Researcher: How does an antibody grip a surface where greasy helical side chains lie among arginines, acidic groups and exposed loop backbone? That is the problem at this site on a bacterial XRE-family transcriptional regulator.

The target sequence is: MDEGAILQELGTRIRAQRKRIGLTQEALALVANVDRSYYGAVERGERNVTFTVLCRLCIALRCDVAALTEALPPGE

The starting antibody Fv is: VH: EVQLVESGGGLVQPGGSLRLSCAASGFTFSSYDMNWVRQAPGKGLEWVSWINPSGSMTYYADSVKGRFTISRDNAKNSLSLQMNSLRDEDTAVYYCARTGFGKYPLAMDVWGQGTTVTVSS VL: DIQMTQSPSSVSASVGDRVTITCRASQGLLKLLAWYQQKPGKAPKFLIYAASNLQSGVPSRFSGSGSGTDFTLTISSLQPEDFATYYCLQSLFRPSTFGGGTKVEIK

Backbone model:
Amino acid sequence: MDEGAILQELGTRIRAQRKRIGLTQEALALVANVDRSYYGAVERGERNVTFTVLCRLCIALRCDVAALTEALPPGE
Amino acid sequence: EVQLVESGGGLVQPGGSLRLSCAASGFTFSSYDMNWVRQAPGKGLEWVSWINPSGSMTYYADSVKGRFTISRDNAKNSLSLQMNSLRDEDTAVYYCARTGFGKYPLAMDVWGQGTTVTVSS
Amino acid sequence: DIQMTQSPSSVSASVGDRVTITCRASQGLLKLLAWYQQKPGKAPKFLIYAASNLQSGVPSRFSGSGSGTDFTLTISSLQPEDFATYYCLQSLFRPSTFGGGTKVEIK
């Protein structure tokens, strides 16, 4: 699995969870204490988040890391 | 009809324990964050604890941390609050409340009627 | 923790009066602020979400406004059933915090 595809899938899941709880990117970035532009890039799969940044995002998204990483990396 | 019903309140001595329950109906309980909120006599609303849909994440007010435990049983549509080492200042009406999502982001959109806990010697 | 400062703590008013209640947050909330009405012995009733949107069934005499740190709840013409205590709530930042409440009393 190429790393770009993994980051795009993770970003898509992050976006889906944010939209599910009804927050804008601005609101999510504010509560997660991350730069809004950086957060937008994370959702687009353009940033390789550290594990601790992912944990902070999950706290803001009101889910655990497992909810976002199920079946990542994907099977063959 | 969306409904939350609390039970388990009562009179207890300082240092005692009590377990509150909240029965949910009329909605998919396992999809919602849940809260306990309390109100001491003549006082305002105070958030007590929160739990996410799976039960994997919990948060507590500093005033109850280490003494209270929030839990949920999604198969039974129930929320619980185990209260240990109770103090006079824990005397309050305890409400369970659902956190909305989508249209009502982060608002507590459904409340129970409350159950009364009195801590007195 | 986010402090929610609600004012006034109480107001005495007559039926037909315009009543304005304010809520100030110690950090910006964008528009993510809710309002609740509570009558004695009852659970809080959900009135307004996202600062300015009325929950279904709430009379149009209620309105909300504001963003960032400063929010208002207005009752344009107070009715007998509006004598209650009103609370603001933020849940954007954990933990959720309520304002101290504003009791609206009959003059």
């Amino acid at each position: 699995m190429d790393e770009g595809a993994i980051l795009q899938e993770l970003g898509t899941r992050i976006r889906a969870q944010r939209k599910r709880i009804g927050l804008t990117q601005e609101a999510l970035a504010l509560v997660a204490n991350v730069d809004r532009s950086y957060y937008g890039a994370v959702e687009r799969g353009e940033r390789n988040v550290t594990f601790t940044v992912l944990c902070r995002l999950c706290i803001a998204l009101r889910c655990d890391v497992a909810a976002l990483t199920e079946a990542l990396p994907p099977g063959e | 009809e969306v409904q939350l019903v609390e039970s388990g309140g009562g009179l207890v001595q300082p240092g005692g324990s009590l377990r509150l329950s909240c029965a949910a109906s009329g909605f998919t309980f396992s999809s919602y964050d849940m809260n306990w909120v309390r109100q001491a006599p003549g006082k305002g609303l105070e958030w007590v604890s929160w739990i996410n849909p799976s039960g994997s994440m919990t948060y507590y007010a500093d005033s109850v941390k280490g003494r209270f435990t929030i839990s949920r049983d999604n198969a039974k549509n129930s929320l619980s609050l185990q209260m240990n080492s109770l103090r006079d200042e824990d005397t309050a009406v305890y409400y369970c409340a659902r956190t909305g999502f989508g249209k009502y982001p982060l608002a507590m959109d459904v409340w129970g009627q409350g159950t009364t806990v009195t801590v007195s010697s | 923790d986010i402090q929610m400062t609600q004012s006034p703590s109480s107001v005495s008013a007559s039926v037909g009066d315009r009543v304005t209640i304010t809520c100030r947050a110690s950090q910006g909330l964008l528009k993510l602020l809710a309002w609740y009405q509570q009558k004695p012995g009852k659970a809080p009733k959900f009135l307004i979400y996202a600062a300015s949107n009325l929950q279904s069934g709430v009379p149009s005499r209620f309105s909300g406004s504001g963003s960032g740190t400063d929010f208002t709840l207005t009752i344009s013409s107070l009715q007998p059933e509006d004598f209650a205590t009103y609370y603001c709530l933020q849940s954007l930042f954990r933990p959720s915090t309520f304002g101290g409440g504003t009791k609206v009393e009959i003059k």

Modeller: It has to cover the nonpolar patches while leaving polar groups either a partner or access to water. All structures and outcomes here are computed predictions, not laboratory measurements. Numbering is sequential along each chain, with H: and L: marking the antibody's heavy and light chains; target residues have no prefix. Each mutant is made from, and compared with, the best so far, called the working design.

Researcher: What does H:Ser54 to His do in CDR-H2?

Modeller: Predicted affinity is essentially unchanged. Serine only grazes the target's Asp64, and histidine finds no lasting partner, so little seems to be at stake. Serine stays.

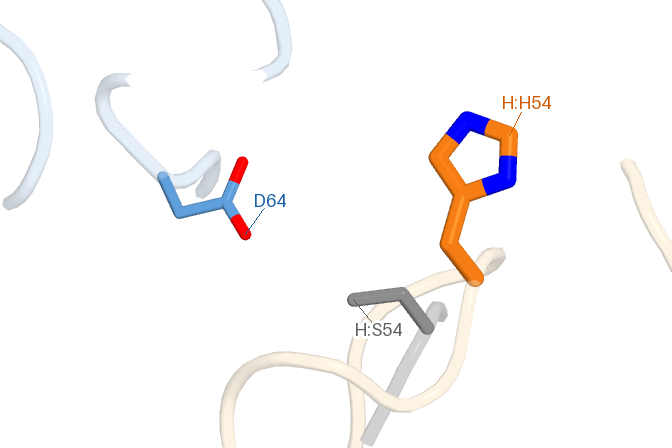
H:Ser54 to His is shown near Asp64, with the old side chain gray, the new one orange and the target blue. Only one of the repeated predictions is pictured each time, with dashes for its possible hydrogen bonds; the discussion ignores those that don't recur across predictions.

Researcher: And L:Leu92 to Tyr, in CDR-L3?

Modeller: Predicted affinity decreases sharply. Leucine rests against nonpolar Leu23 and Val31. Tyrosine may be too bulky for that patch, but the mutant cannot be placed reliably, so its contacts are unknown.

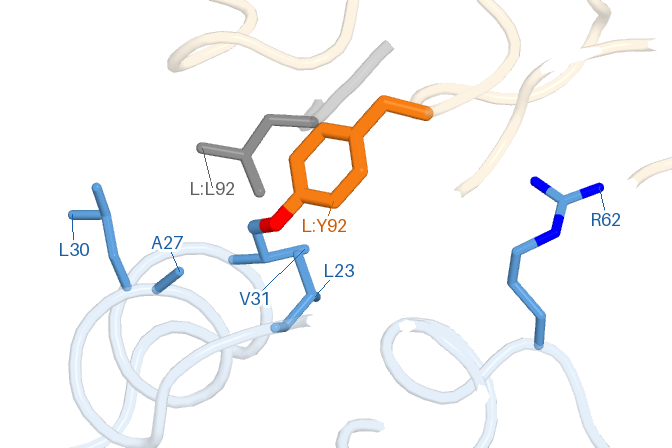
L:Leu92 to Tyr is shown with Leu23, Val31 and Arg62.

Researcher: What about H:Leu106 to Gln, in CDR-H3?

Modeller: That decreases predicted affinity. Leucine lies against Leu23 and Arg62, and a polar amide is probably a poor replacement for its hydrocarbon surface. The modelled arrangement with glutamine is too uncertain to say more.

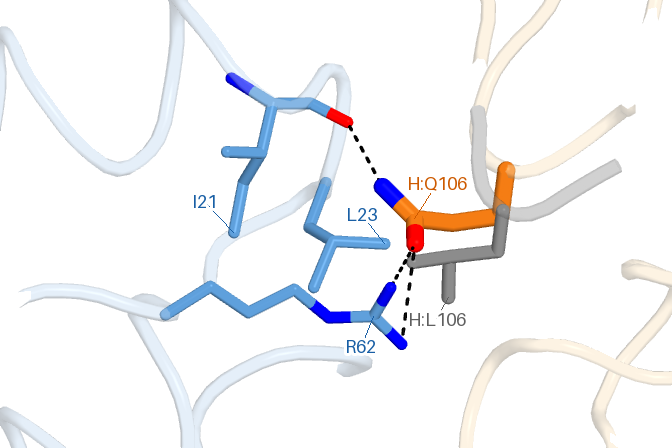
Ile21, Leu23 and Arg62 appear beside H:Leu106 to Gln.

Researcher: How does H:Pro53 to Tyr fare in CDR-H2?

Modeller: Predicted affinity increases, and this becomes the working design. Proline hardly reaches Arg62, whereas tyrosine settles against Cys63. Elsewhere, H:Asn52 gains a hydrogen bond to the Arg62 backbone, H:Met57 gains contact with Arg62, and L:Arg94 leans on Ile59. The benefit may come from both the broad ring and its better-seated neighbours.

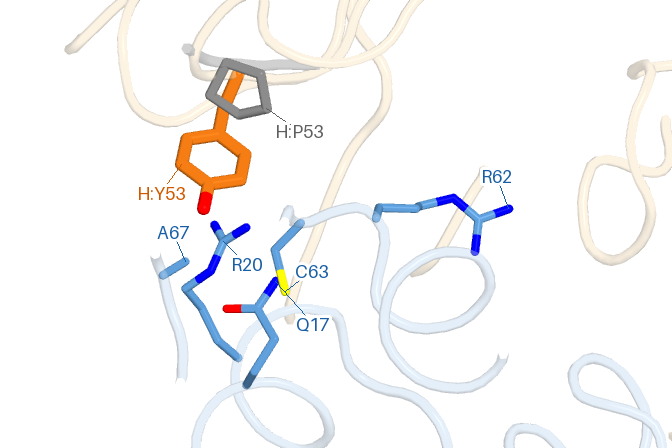
H:Pro53 to Tyr is shown with Arg20, Arg62 and Cys63.

Researcher: What follows from H:Ser31 to Thr, in CDR-H1?

Modeller: Predicted affinity holds level, so serine remains. Both residues hydrogen-bond to Arg20 through their backbone, which presumably makes the extra methyl group unimportant.

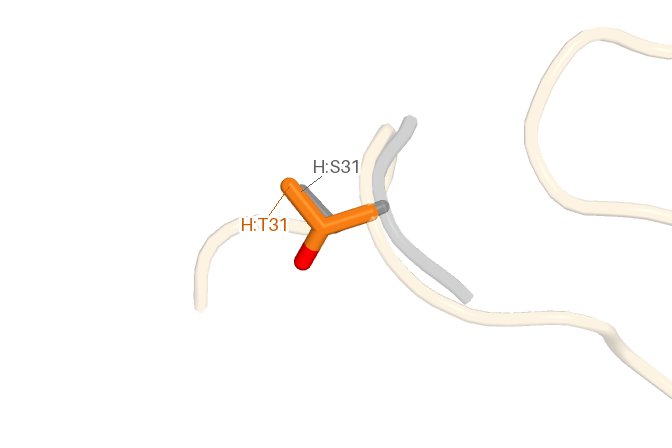
H:Ser31 to Thr is shown with no target residue near enough to draw.

Researcher: And L:Leu92 to Gly?

Modeller: Predicted affinity decreases. Glycine makes a backbone hydrogen bond to Arg62 but gives up the packing against Leu23 and Val31, and H:Tyr53 loses Cys63. Taken with the tyrosine mutant, this suggests the patch prefers a medium-sized nonpolar side chain.

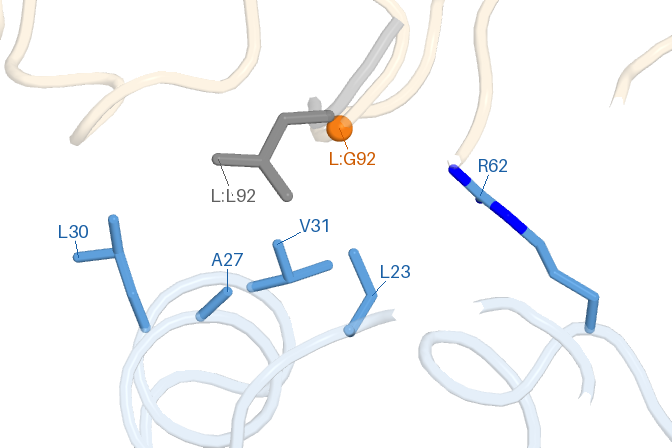
Leu23, Val31 and Arg62 are drawn around L:Leu92 to Gly.

Researcher: What happens with H:Pro105 to Asn, in CDR-H3?

Modeller: There is a large increase in predicted affinity, and the substitution is kept. Proline simply rests on Gly22, while asparagine hydrogen-bonds to its backbone. Glycine leaves its main chain accessible, which plausibly suits a small polar partner. H:Asp33 also gains a salt bridge with Arg62, although packing is lost between H:Ser56 and Asp64 and between L:Arg94 and Ile59. The new hydrogen bond may therefore be only part of the explanation.

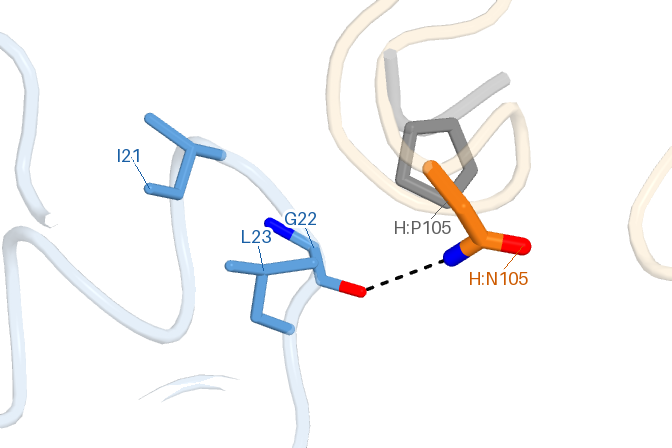
H:Pro105 to Asn is shown beside Ile21, Gly22 and Leu23.

Researcher: How about H:Met57 to Ile, in CDR-H2?

Modeller: Predicted affinity decreases steeply. Methionine spans Ile59, Arg62 and Cys63; isoleucine touches Cys63 and Asp64, and the H:Asp33 salt bridge disappears. A shorter, branched side chain apparently cannot follow the same surface.

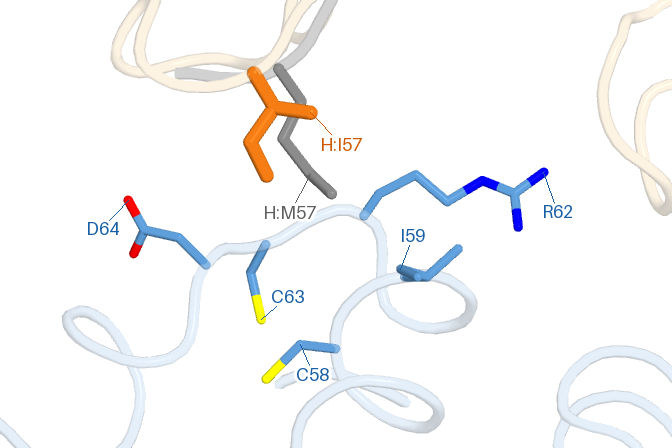
H:Met57 to Ile is shown with Ile59, Arg62, Cys63 and Asp64.

Researcher: What does H:Leu106 to Tyr give?

Modeller: A large decrease in predicted affinity. In the working design, leucine contacts Ile21, Leu23 and Arg62, and tyrosine keeps only the latter two. Since glutamine also fares poorly, a compact aliphatic group seems to fit best.

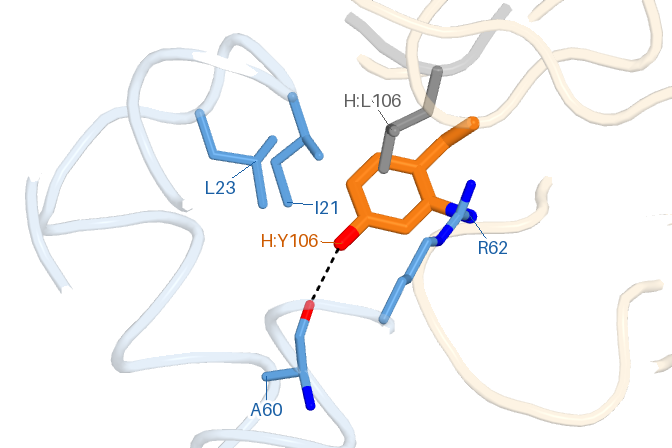
H:Leu106 to Tyr appears among Ile21, Leu23 and Arg62.

Researcher: And H:Met57 to Leu?

Modeller: Predicted affinity decreases, so methionine stays. Leucine retains Cys63 but loses Ile59 and Arg62, and the H:Asp33 salt bridge goes again. Both branched replacements are hydrophobic, so methionine's reach and flexibility probably make the difference.

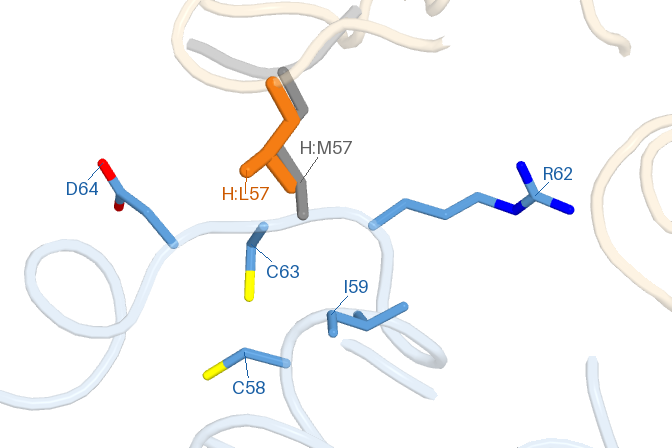
Ile59, Arg62 and Cys63 are drawn beside H:Met57 to Leu.

Researcher: What is the effect of H:Asp33 to Met, in CDR-H1?

Modeller: It greatly decreases predicted affinity. Methionine touches Arg62 but cannot pair with its charge as aspartate does. L:Leu92 gains a backbone hydrogen bond to Arg62, yet H:Asn52 loses its bond to that residue and H:Tyr53 leaves Cys63. A small acidic group near the arginine appears to support the surrounding contacts.

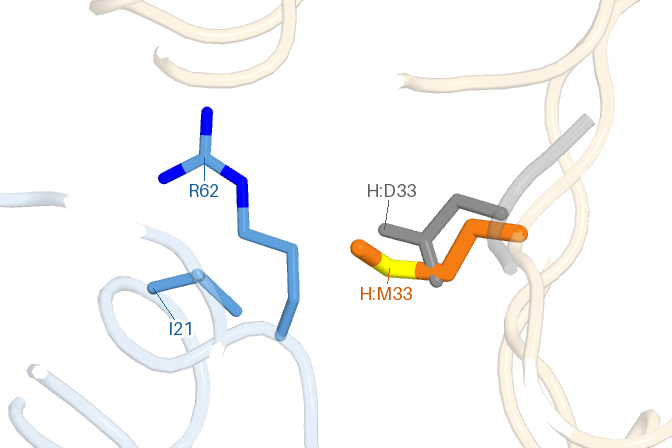
H:Asp33 to Met is shown with Ile21 and Arg62.

Researcher: What about H:Trp50 to Pro, in CDR-H2?

Modeller: Predicted affinity barely moves, and tryptophan is retained. Its ring lies against Arg62, whereas proline makes no persistent contact. The contacts do not explain why so drastic a change is tolerated.

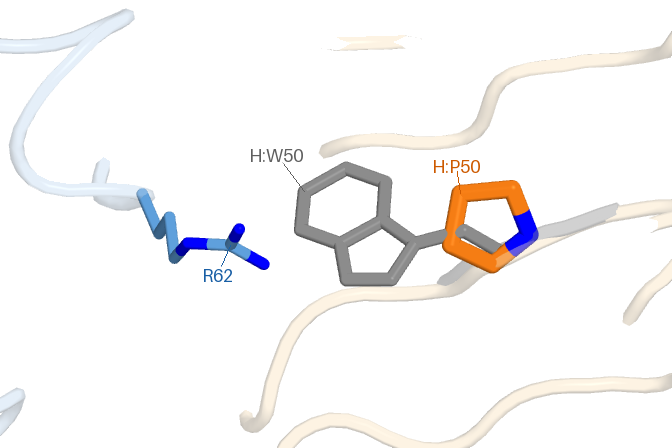
H:Trp50 to Pro is shown next to Arg62.

Researcher: And H:Asn105 to Trp?

Modeller: Predicted affinity decreases markedly. The hydrogen bond to the Gly22 backbone is lost, and tryptophan only brushes that residue. Its large ring seems ill suited to a loop that accommodates a small amide.

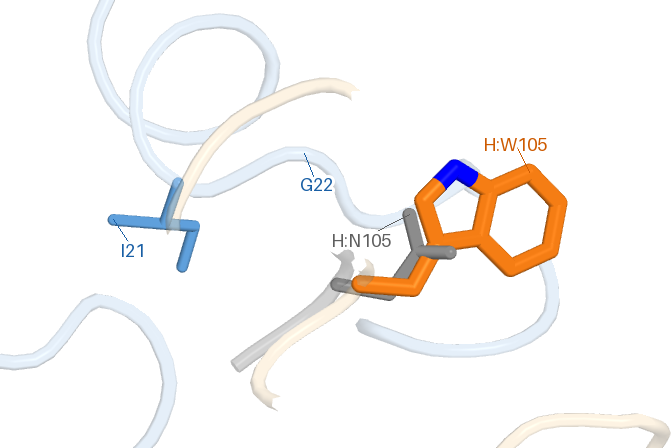
Ile21 and Gly22 appear alongside H:Asn105 to Trp.

Researcher: How does H:Tyr53 to Glu compare?

Modeller: The decrease in predicted affinity is large. Glutamate trades packing against Cys63 for a salt bridge with Arg20. Although L:Leu92 gains a backbone hydrogen bond to Arg62, that arginine loses its links to H:Asp33, H:Asn52 and H:Met57. One new charge pair apparently cannot repay the wider disruption.

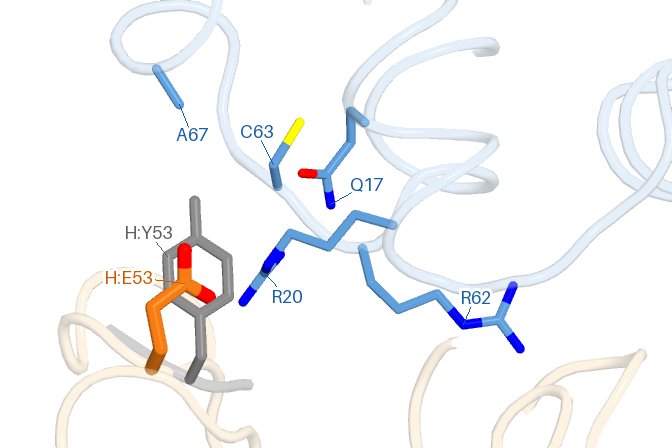
H:Tyr53 to Glu is shown with Arg20, Arg62 and Cys63.

Researcher: What comes of H:Ser56 to Met, in CDR-H2?

Modeller: There is no appreciable change in predicted affinity, so serine stays. Either residue merely skims Asp64, and the longer side chain finds nothing more to hold.

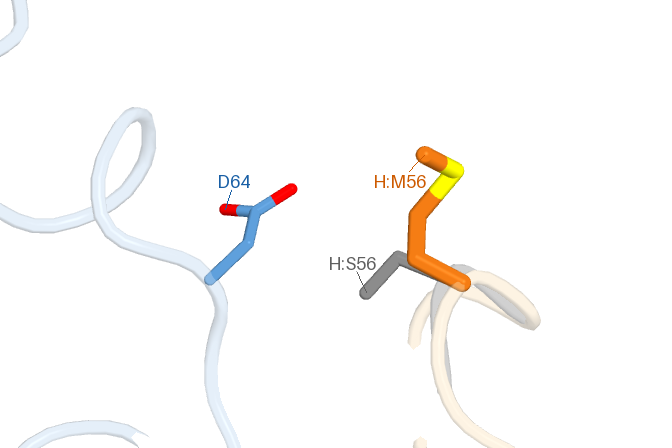
Asp64 is drawn beside H:Ser56 to Met.

Researcher: And L:Arg94 to Leu, in CDR-L3?

Modeller: This increases predicted affinity and joins the working design. Arginine hydrogen-bonds to the Ile59 backbone; leucine instead nestles against Arg62. The two arginines lie close in the starting design, so relief of charge repulsion is a plausible cause. H:Ser56 regains packing with Asp64 and L:Leu92 gains a backbone hydrogen bond to Arg62, while Arg62 loses the H:Asp33 salt bridge and its contact with H:Leu106.

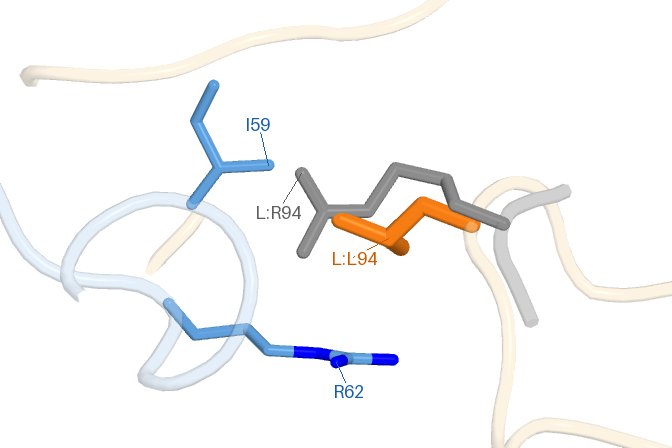
L:Arg94 to Leu is shown with Ile59 and Arg62.

Researcher: What does H:Gly102 to Tyr do in CDR-H3?

Modeller: Predicted affinity stays about the same, and glycine remains. The main-chain hydrogen bond with the Arg20 backbone survives, and the ring adds packing against Arg20. However, H:Asn105 now touches Gly22 without hydrogen-bonding to it, so gain and loss may cancel.

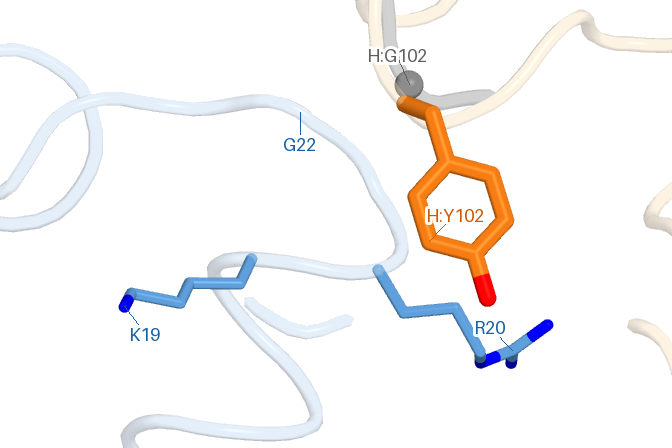
H:Gly102 to Tyr appears with Lys19, Arg20 and Gly22.

Researcher: And H:Asp33 to Gly?

Modeller: Predicted affinity decreases. Aspartate by now only grazes Arg62, and glycine has no stable contact. H:Asn52, H:Tyr53 and H:Ser54 gain hydrogen bonds to Asp64, while H:Asn52 and H:Met57 lose their hold on Arg62 and H:Ser56 loses its packing with Asp64. Even without a salt bridge, aspartate may offer longer-range attraction or help position CDR-H2.

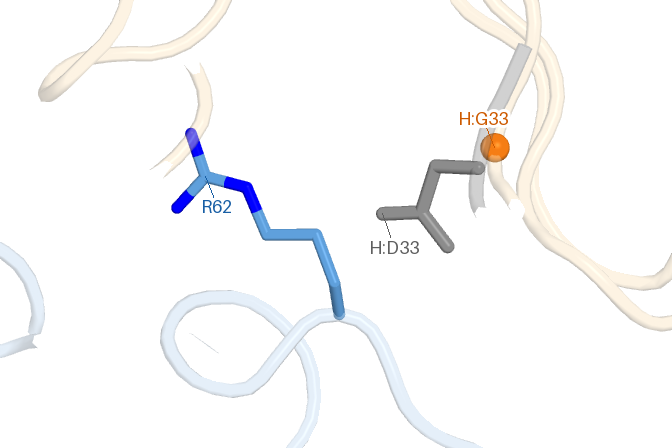
H:Asp33 to Gly is shown near Arg62.

Researcher: Which design ranks highest overall?

Modeller: The one combining H:Pro53 to Tyr, H:Pro105 to Asn and L:Arg94 to Leu. Its predicted affinity is far above the starting design's, and its interface is modelled with confidence.

Its sequence is: VH: EVQLVESGGGLVQPGGSLRLSCAASGFTFSSYDMNWVRQAPGKGLEWVSWINYSGSMTYYADSVKGRFTISRDNAKNSLSLQMNSLRDEDTAVYYCARTGFGKYNLAMDVWGQGTTVTVSS VL: DIQMTQSPSSVSASVGDRVTITCRASQGLLKLLAWYQQKPGKAPKFLIYAASNLQSGVPSRFSGSGSGTDFTLTISSLQPEDFATYYCLQSLFLPSTFGGGTKVEIK

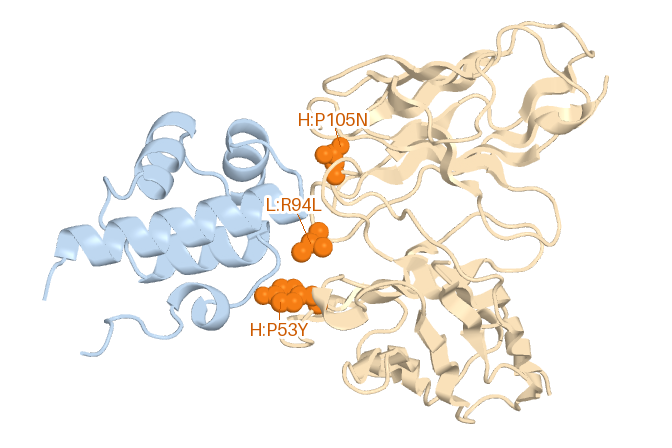
The whole final complex shows the target in pale blue and the antibody in pale orange, with side chains that differ from the start as orange spheres.

Researcher: So what does this target want from a binder?

Modeller: The predictions favor well-fitted nonpolar packing alongside hydrogen bonds to exposed backbone. Around Ile21, Leu23 and Val31, that means medium aliphatic side chains, H:Leu106 and L:Leu92. H:Phe101, L:Leu30 and L:Phe93 extend the packing, though no mutant tests them. At Gly22, the small polar H:Asn105 is preferred.

Around Ile59, Arg62 and Cys63, they favor aromatic H:Tyr53, long flexible H:Met57, acidic H:Asp33 and uncharged L:Leu94, with H:Asn52 bonding to the backbone. H:Ser31, H:Trp50, H:Ser54, H:Ser56 and H:Gly102 each tolerate the one substitution examined.

They disfavor bulky rings at L:92, H:105 and H:106, glycine at L:92, a polar amide at H:106, branching at H:57, an acid at H:53, positive charge at L:94 and removal of the acid at H:33.